# Substitutions in a nanobody modelled against a plasmid stabilization protein

The target was a plasmid stabilization protein from the Bacteroidota/Chlorobiota group.

Target sequence: MTYEISFSKKAKKELFALPTQTIERIVSAIGDLAENPRPRGCKKLEASETYRIAVGDYRIIYDIADKIRIVTIIKIGHRKEVYRS

Starting nanobody, numbered sequentially along the chain: QVQLVESGGGLVQAGGSLRLSCAASGRTDDIIFIAWFRRAPGKEREFVAAIWWTGGFTYYTDSVKGRFTISRDHAKNTVSLQMNSLRPEDTAVYYCAAYDISLTTGKGEASWGQGTRVTVSA

Predicted structure:
Amino acid sequence: MTYEISFSKKAKKELFALPTQTIERIVSAIGDLAENPRPRGCKKLEASETYRIAVGDYRIIYDIADKIRIVTIIKIGHRKEVYRS
Amino acid sequence: QVQLVESGGGLVQAGGSLRLSCAASGRTDDIIFIAWFRRAPGKEREFVAAIWWTGGFTYYTDSVKGRFTISRDHAKNTVSLQMNSLRPEDTAVYYCAAYDISLTTGKGEASWGQGTRVTVSA
Repeated sequence: MTYEISFSKKAKKELFALPTQTIERIVSAIGDLAENPRPRGCKKLEASETYRIAVGDYRIIYDIADKIRIVTIIKIGHRKEVYRS
Repeated sequence: QVQLVESGGGLVQAGGSLRLSCAASGRTDDIIFIAWFRRAPGKEREFVAAIWWTGGFTYYTDSVKGRFTISRDHAKNTVSLQMNSLRPEDTAVYYCAAYDISLTTGKGEASWGQGTRVTVSA
């Protein structure tokens, strides 16, 4: 069963701020979440169905809503900055 | 997969305008966004502007904000880049790319056009 992918407005902006080659890698990794939203190496963030995956020095923060089968991309950013700023 | 064809490039004087078009055909249902990139001689491709297929959210690189407008014509399944106030540094081959998420294989792959040349003379 495949999940639909949705992007927050913030994540859309953050995606295009990345280097061009990184955009392609990030989109590919996000595509994999449609088939398996909890891949090996994902980490559940505290208190919710919010997860992160890593692509090089970048992190993708996303929510999973299993009942409606939607993954929402919340934030995309460098590992040093994505969790707070 | 999606097929893309760019058009509208040419030679223009600084301060002038051009309108580029990117015609999409094939499996357009899976497109997330269409983006324009450009490559100046001796440089790597750089991002210019993007439009999300659903909802129409647009984003521009800083150097073109206020001068370029990206839009989608649903009737013709095309994306246009209106380029105003052109400068010599906008000289490049312009490519459109479609980013989609496929359920079968090529996840998050870009489909690229062959490019259209824009030359801005002083």

All structures and binding outcomes were predicted by computation, and none was measured experimentally.

## Round 1: A50I

A50, in the binder's CDR2, rested against target F16 and was replaced by isoleucine. Predicted binding with A50I worsened sharply, and the starting design was retained. The variant could not be placed on the target with confidence. The methyl group of alanine probably left room for the F16 ring that a larger, branched side chain did not.

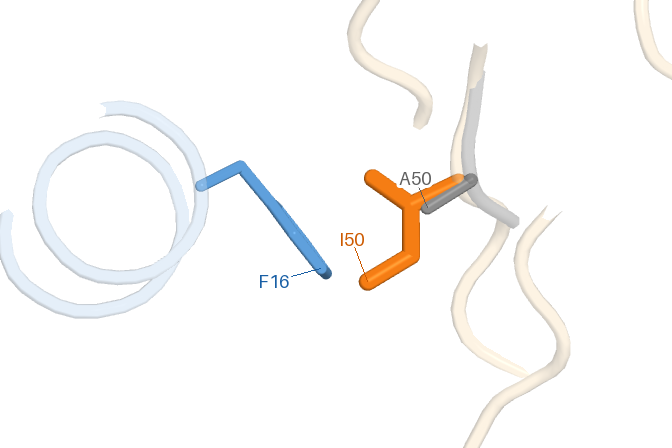
A50I beside target F16, with the variant laid onto the earlier design's pose, the old side chain in gray, the new one in orange and the target residue in blue. Only one of the repeated predictions is pictured each time, with dashes for its possible hydrogen bonds; the text follows the consensus of the predictions, so the two can differ.

## Round 2: Y59F

Y59F removed the hydroxyl from a CDR2 tyrosine that lay against target K13 and F16. According to the model, the substitution likely diminished binding, so it was set aside. No reliable arrangement of the complex emerged. Since the ring was preserved, the hydroxyl appeared to matter, although the contacts identified no hydrogen-bond partner for it.

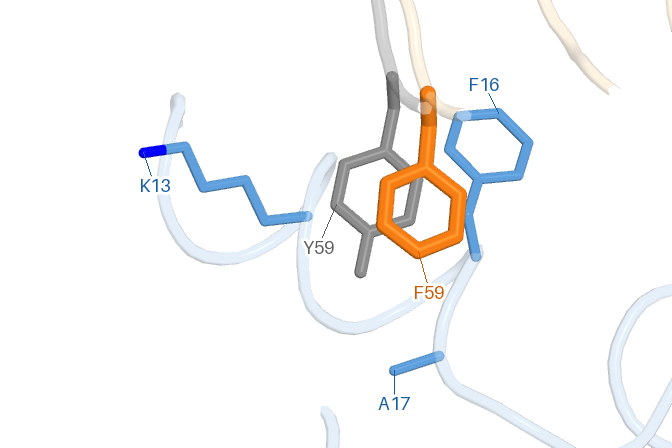
Y59F with target K13, F16 and A17.

## Round 3: Y99F

Y99F removed the hydroxyl from a CDR3 tyrosine in contact with E24 and V27 on a target helix. Tighter binding was computed for this variant, which became the best design so far. F99 kept both partners, and binder W112 gained a contact with target E24. A plain phenyl ring may have suited the nonpolar surface of the valine and the glutamate's carbon chain, while letting W112 settle closer.

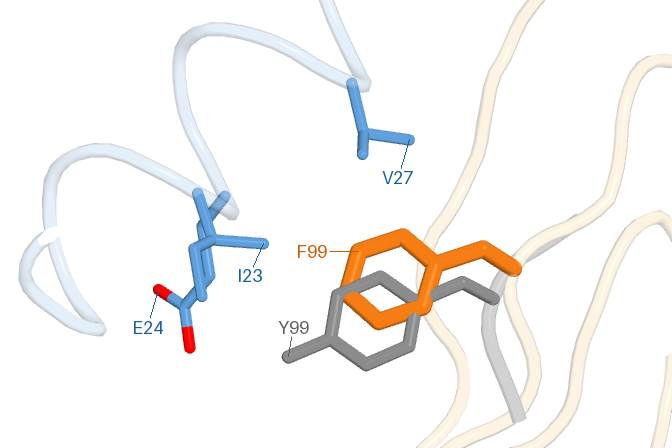
Y99F with target I23, E24 and V27.

## Round 4: F33Y and W52E

F33Y added a hydroxyl to a CDR1 ring that touched target L15, F16 and V27. W52E put an acidic side chain in place of the CDR2 tryptophan spanning target F7, K12, L15 and F16. The prediction suggested that the pair might render the binder far less potent at binding than the best design so far, and neither was kept.

The variant had no dependable binding geometry. Both substitutions brought polar groups to a largely hydrophobic patch, where shedding water would probably be costly, but their effects could not be separated.

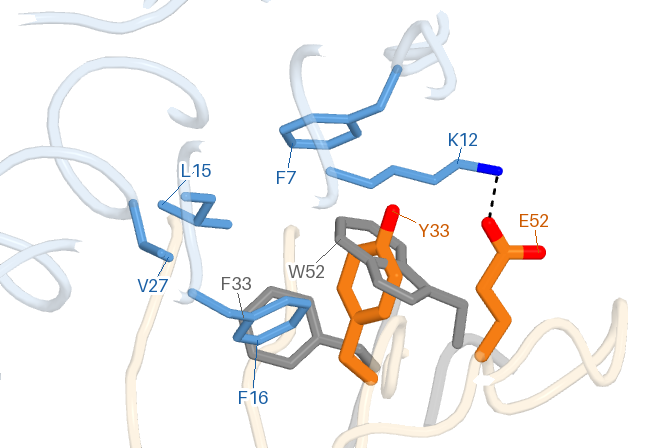
F33Y and W52E with target F7, K12, L15, F16 and V27.

## Round 5: T105Y

T105Y placed a large aromatic residue at a CDR3 position that only grazed target E35. In the model, the change seemed to hurt binding, and threonine stayed. Y105 brushed target D32 and E35 without packing firmly on either. This acidic edge may have offered little to a ring, though such faint contacts did not explain the loss.

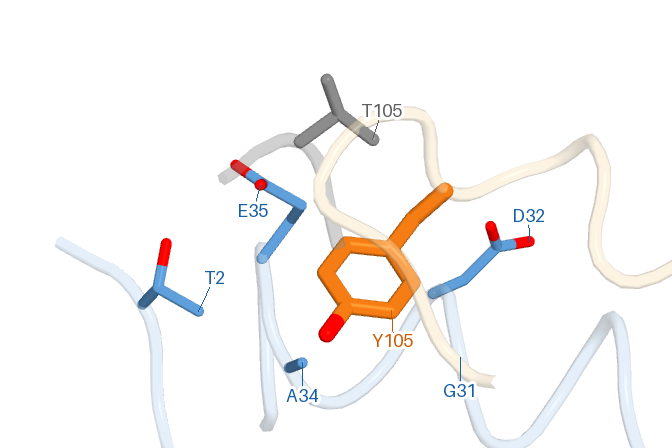
T105Y with target T2, G31, D32, A34 and E35, with the old binder laid onto the new pose.

## Round 6: F33L

F33L exchanged the CDR1 ring lying on target L15, F16 and V27 for a smaller aliphatic group. Between this variant and the best design so far, the predicted advantage went to the latter. L33 retained only the contact with target F16. Hydrophobicity alone was apparently insufficient, as leucine lacked the reach and flat face of phenylalanine.

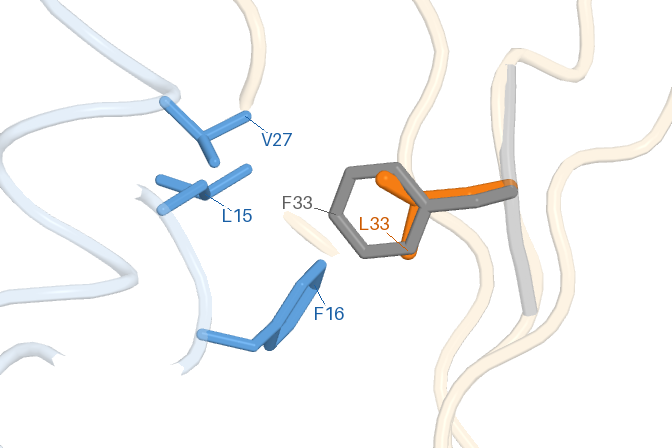
F33L with target L15, F16 and V27.

## Round 7: F99Y and G108N

In CDR3, F99Y restored the tyrosine over target E24 and V27, while G108N replaced a glycine that skimmed target G31. Modelled binding with the two substitutions worsened, and both were dropped.

Y99 kept the same partners. N108 packed against target S28 and G31 and formed hydrogen bonds to the S28 backbone and to D32. Elsewhere, binder F57 lost target K9, and binder W112 lost target E24. The latter loss mirrored round 3, suggesting that the returning hydroxyl carried a cost the new hydrogen bonds did not repay, although G108N was not examined alone.

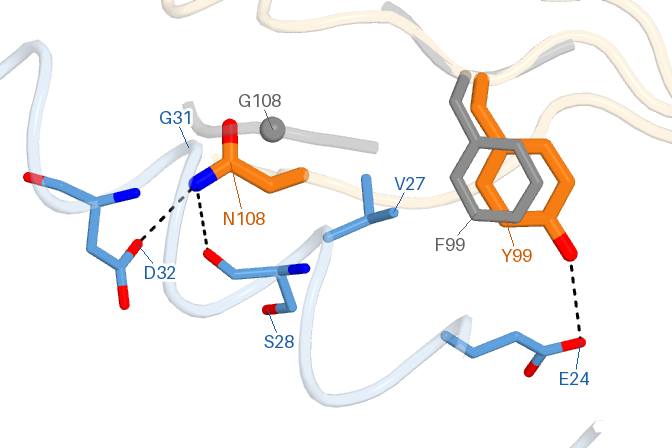
F99Y and G108N with target E24, V27, S28, G31 and D32.

## Round 8: F57S and L103K

F57S removed a CDR2 ring that lay across target K9, K12 and K13, and L103K replaced a CDR3 leucine in marginal contact with target T2. From what the model indicated, the pair likely enhanced binding, and both were carried forward alongside Y99F.

S57 made no consistent contact with the target, while K103 formed a backbone hydrogen bond with target T2. Polar residues may have suited these sites better than hydrophobic ones, but the gain could not be assigned to either substitution.

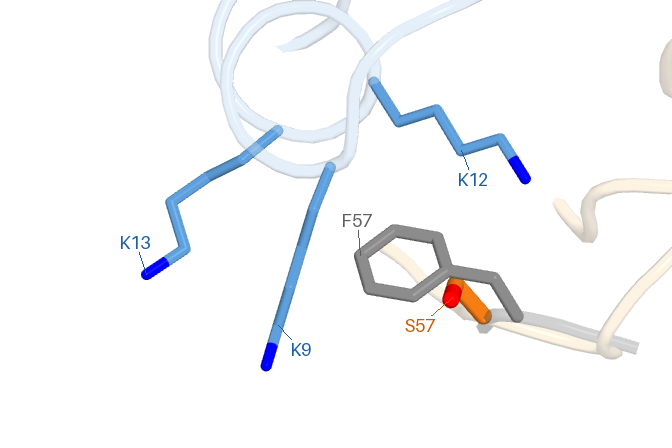
F57S with target K9, K12 and K13.

## Round 9: D100T

D100T replaced a CDR3 aspartate that had no persistent target contact with a neutral, branched residue. The computation gave tighter binding, making this the best design so far. T100 itself only brushed target V27, but binder I32 now packed against that valine too. Removing a charge beside the hydrophobic patch may have allowed CDR1 and CDR3 to close around it.

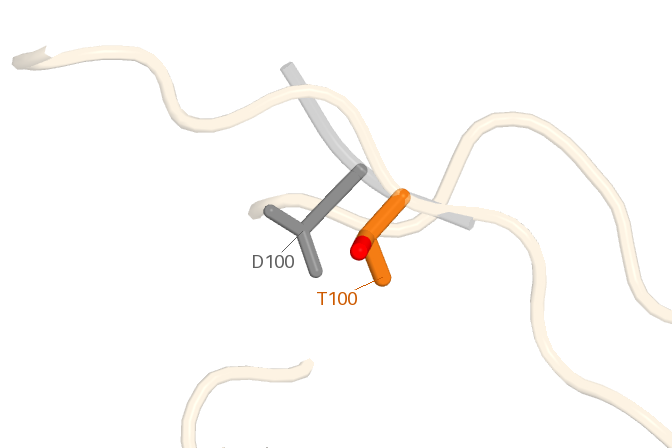
D100T, with no target residue close enough to be drawn.

## Round 10: F99R and G106Q

F99R put a positive charge in place of the ring that now covered target I23, E24 and V27. G106Q enlarged a CDR3 glycine lying lightly against target G31, D32, A34 and E35. Together they were predicted to leave the binder far less potent at binding than the best design so far, and were discarded.

The model found no convincing way to dock the variant. Although arginine might in principle pair with target E24, the loss of aromatic packing, crowding by glutamine, or both could have outweighed any attraction.

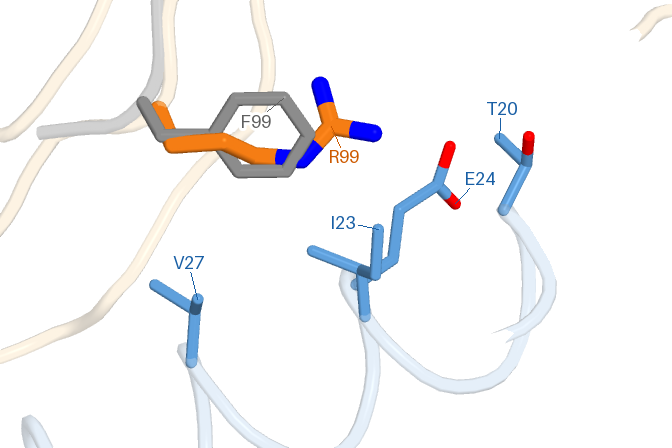
F99R with target T20, I23, E24 and V27.

## Round 11: W52F and K103S

W52F shrank the aromatic group touching target F7, K12, L15 and F16, and K103S shortened a lysine that by then only grazed target T2. The combined change seemed to hurt predicted binding and was not adopted.

F52 no longer reached target L15, and binder I32 lost target V27. Hydrogen bonds appeared between binder S57 and target K12 and, through backbone atoms, from binder S103 and G106 to target T2 and D32 respectively. Binder I101 also met target I5. The lost central packing may have mattered more than these additions, though neither substitution was isolated.

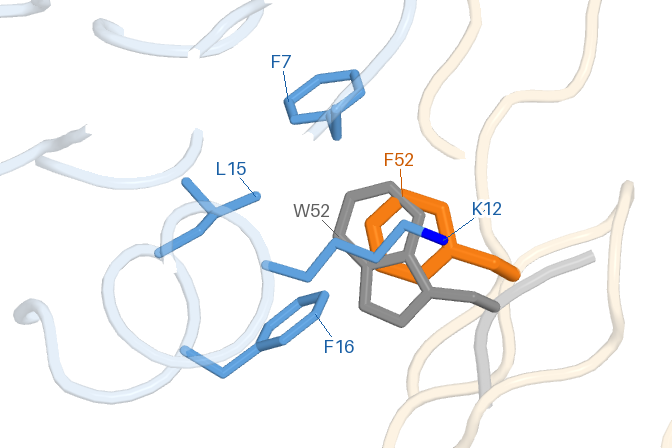
W52F with target F7, K12, L15 and F16.

## Round 12: F99M

F99M replaced the ring over target I23, E24 and V27 with a flexible nonpolar chain. In the computed comparison, the best design so far held a large advantage and remained in place. M99 touched only target V27, and binder I32 lost its contact with that residue. A broad, rigid ring was probably needed to cover this stretch of helix and support the neighbouring packing.

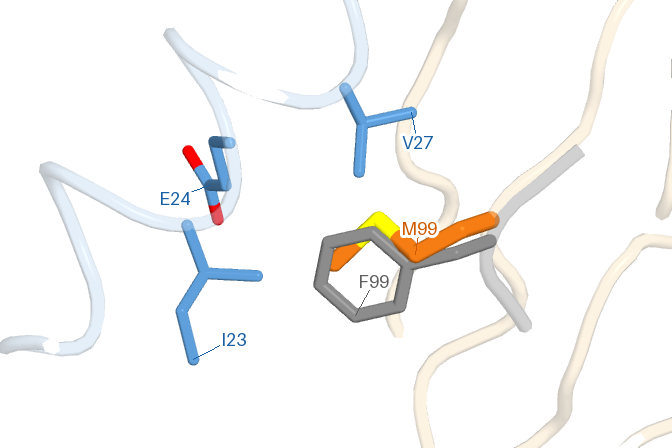
F99M with target I23, E24 and V27.

## Round 13: F33M

F33M introduced methionine in CDR1, where phenylalanine bridged target L15, F16 and V27. Binding with F33M was predicted to worsen greatly, so F33 was retained.

M33 kept target L15 and F16 but missed V27. Binder I32 also lost V27 and binder W112 lost target T20, although binder I101 gained target I5. Like leucine, methionine seemed unable to span the patch, and the wider disturbance may explain its larger penalty.

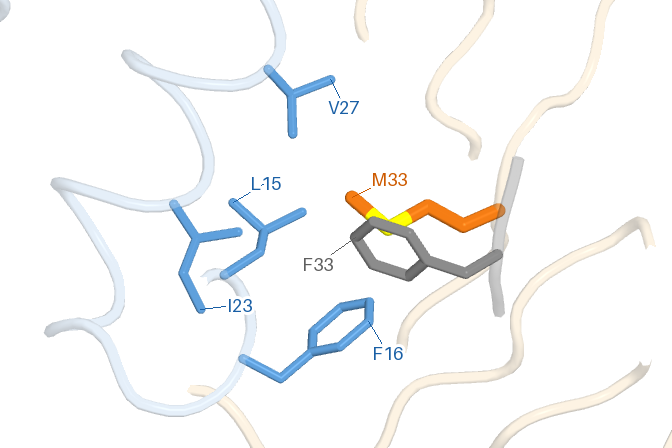
F33M with target L15, F16, I23 and V27.

## Round 14: G106A

G106A added a methyl group to the CDR3 glycine that skirted target G31, D32, A34 and E35. Judging by the model, it likely had no appreciable effect on binding, and glycine was kept. A106 packed against target E35. There appeared to be room for a small side chain, but little to gain from a methyl group against a charged residue.

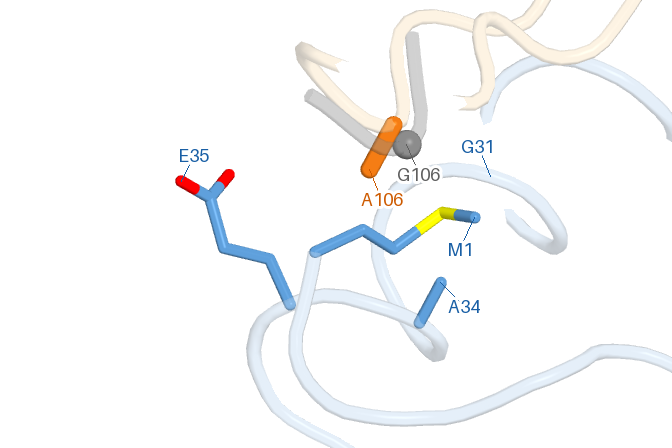
G106A with target M1, G31, A34 and E35.

## Round 15: I32W

I32W enlarged a CDR1 residue seated on target F7 and V27. Much weaker binding was computed, and the substitution was rejected. W32 kept both partners and added target I5 and I30, so the contacts alone did not account for the result. The bulky indole may have strained the loop or disturbed the fit of its neighbours.

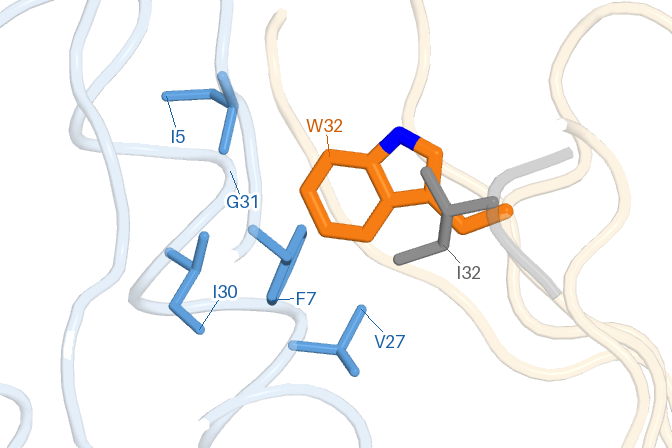
I32W with target I5, F7, V27, I30 and G31.

## Round 16: A50F and Y59W

A50F and Y59W enlarged two CDR2 residues, the alanine touching target F16 and the tyrosine lying along target K12, K13 and F16. Modelling suggested that they might make the binder much less potent at binding than the best design so far, which was left unchanged. No trustworthy complex was obtained. Crowding around target F16 would agree with round 1, although the tryptophan could also have contributed.

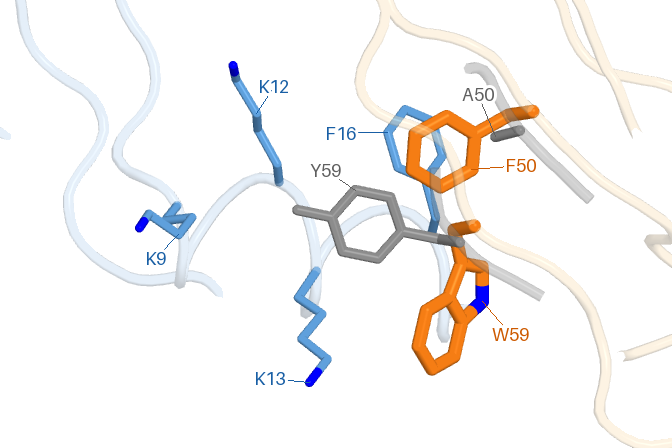
Y59W and A50F with target K9, K12, K13 and F16.

## Round 17: T54S and E109R

T54S trimmed a CDR2 threonine that brushed target K12, and E109R reversed the charge of a CDR3 residue that grazed target V27. This change seemed to hurt computed binding and was not carried forward. S54 and R109 made the same faint contacts as their predecessors, leaving the loss unexplained and attributable to neither alone.

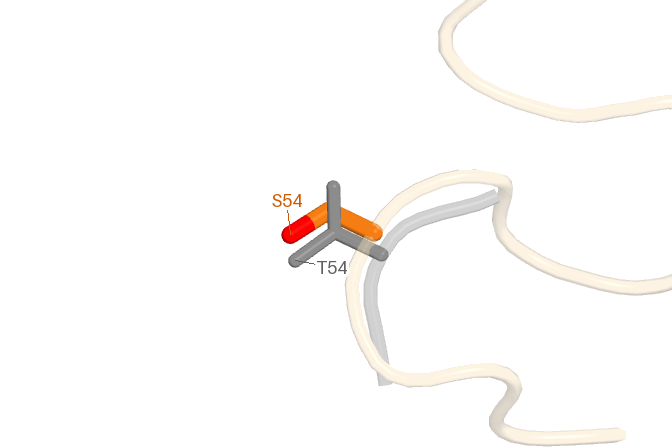
T54S, with no target residue near enough to be shown.

## Round 18: A50V

A50V modestly enlarged the CDR2 alanine next to target F16. Against this variant, the best design so far had a wide predicted advantage, and alanine was retained.

V50 still touched target F16, but binder I32, F33 and F37 lost target V27, L15 and I23 respectively. A backbone hydrogen bond between binder T54 and target K12, and packing of binder I101 on target I5, did not compensate. Even this small increase in bulk probably displaced the target, consistent with the other enlargements at position 50.

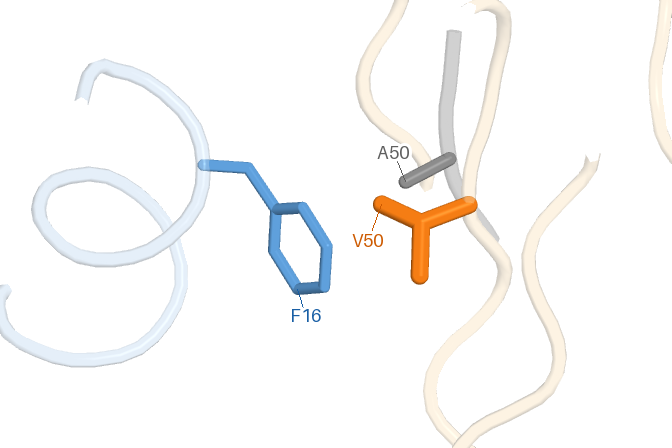
A50V with target F16.

## The best design and the preferences of the target

The best design overall came from round 9 and carried F57S, Y99F, D100T and L103K. Its interface was confidently modelled, and its predicted binding was far better than that of the starting design.

Final sequence: QVQLVESGGGLVQAGGSLRLSCAASGRTDDIIFIAWFRRAPGKEREFVAAIWWTGGSTYYTDSVKGRFTISRDHAKNTVSLQMNSLRPEDTAVYYCAAFTISKTTGKGEASWGQGTRVTVSA

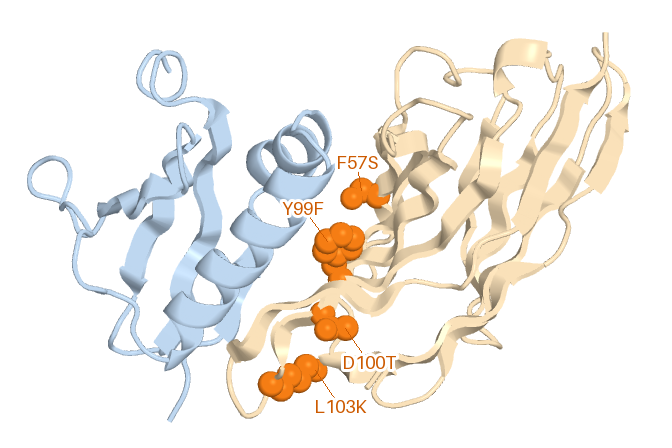
The whole final complex, with the target in pale blue, the binder in pale orange and the side chains that differ from the start as orange spheres.

The predictions favored a binder closely fitted to the hydrophobic surface formed by target F7, L15, F16, I23 and V27. Aromatic side chains carried much of this interface: phenylalanine at binder positions 33 and 99, tyrosine at 59 and tryptophan at 52, although the last was varied only in pairs. Alanine was preferred at 50, and isoleucine over tryptophan at 32. Binder F37, F47, I101, A110 and W112 completed the contact surface but were never varied. Around this core, the predictions favored neutral threonine over aspartate at 100, and serine at 57 together with lysine at 103.

They disfavored added bulk at binder positions 32 and 50, non-aromatic replacements at 33 and 99, a hydroxyl on the ring at 99 and its removal at 59. Variants that brought charge into the aromatic core also fared poorly. Extra contacts or hydrogen bonds were no guarantee of better predicted binding, particularly when packing on target L15 and V27 was lost.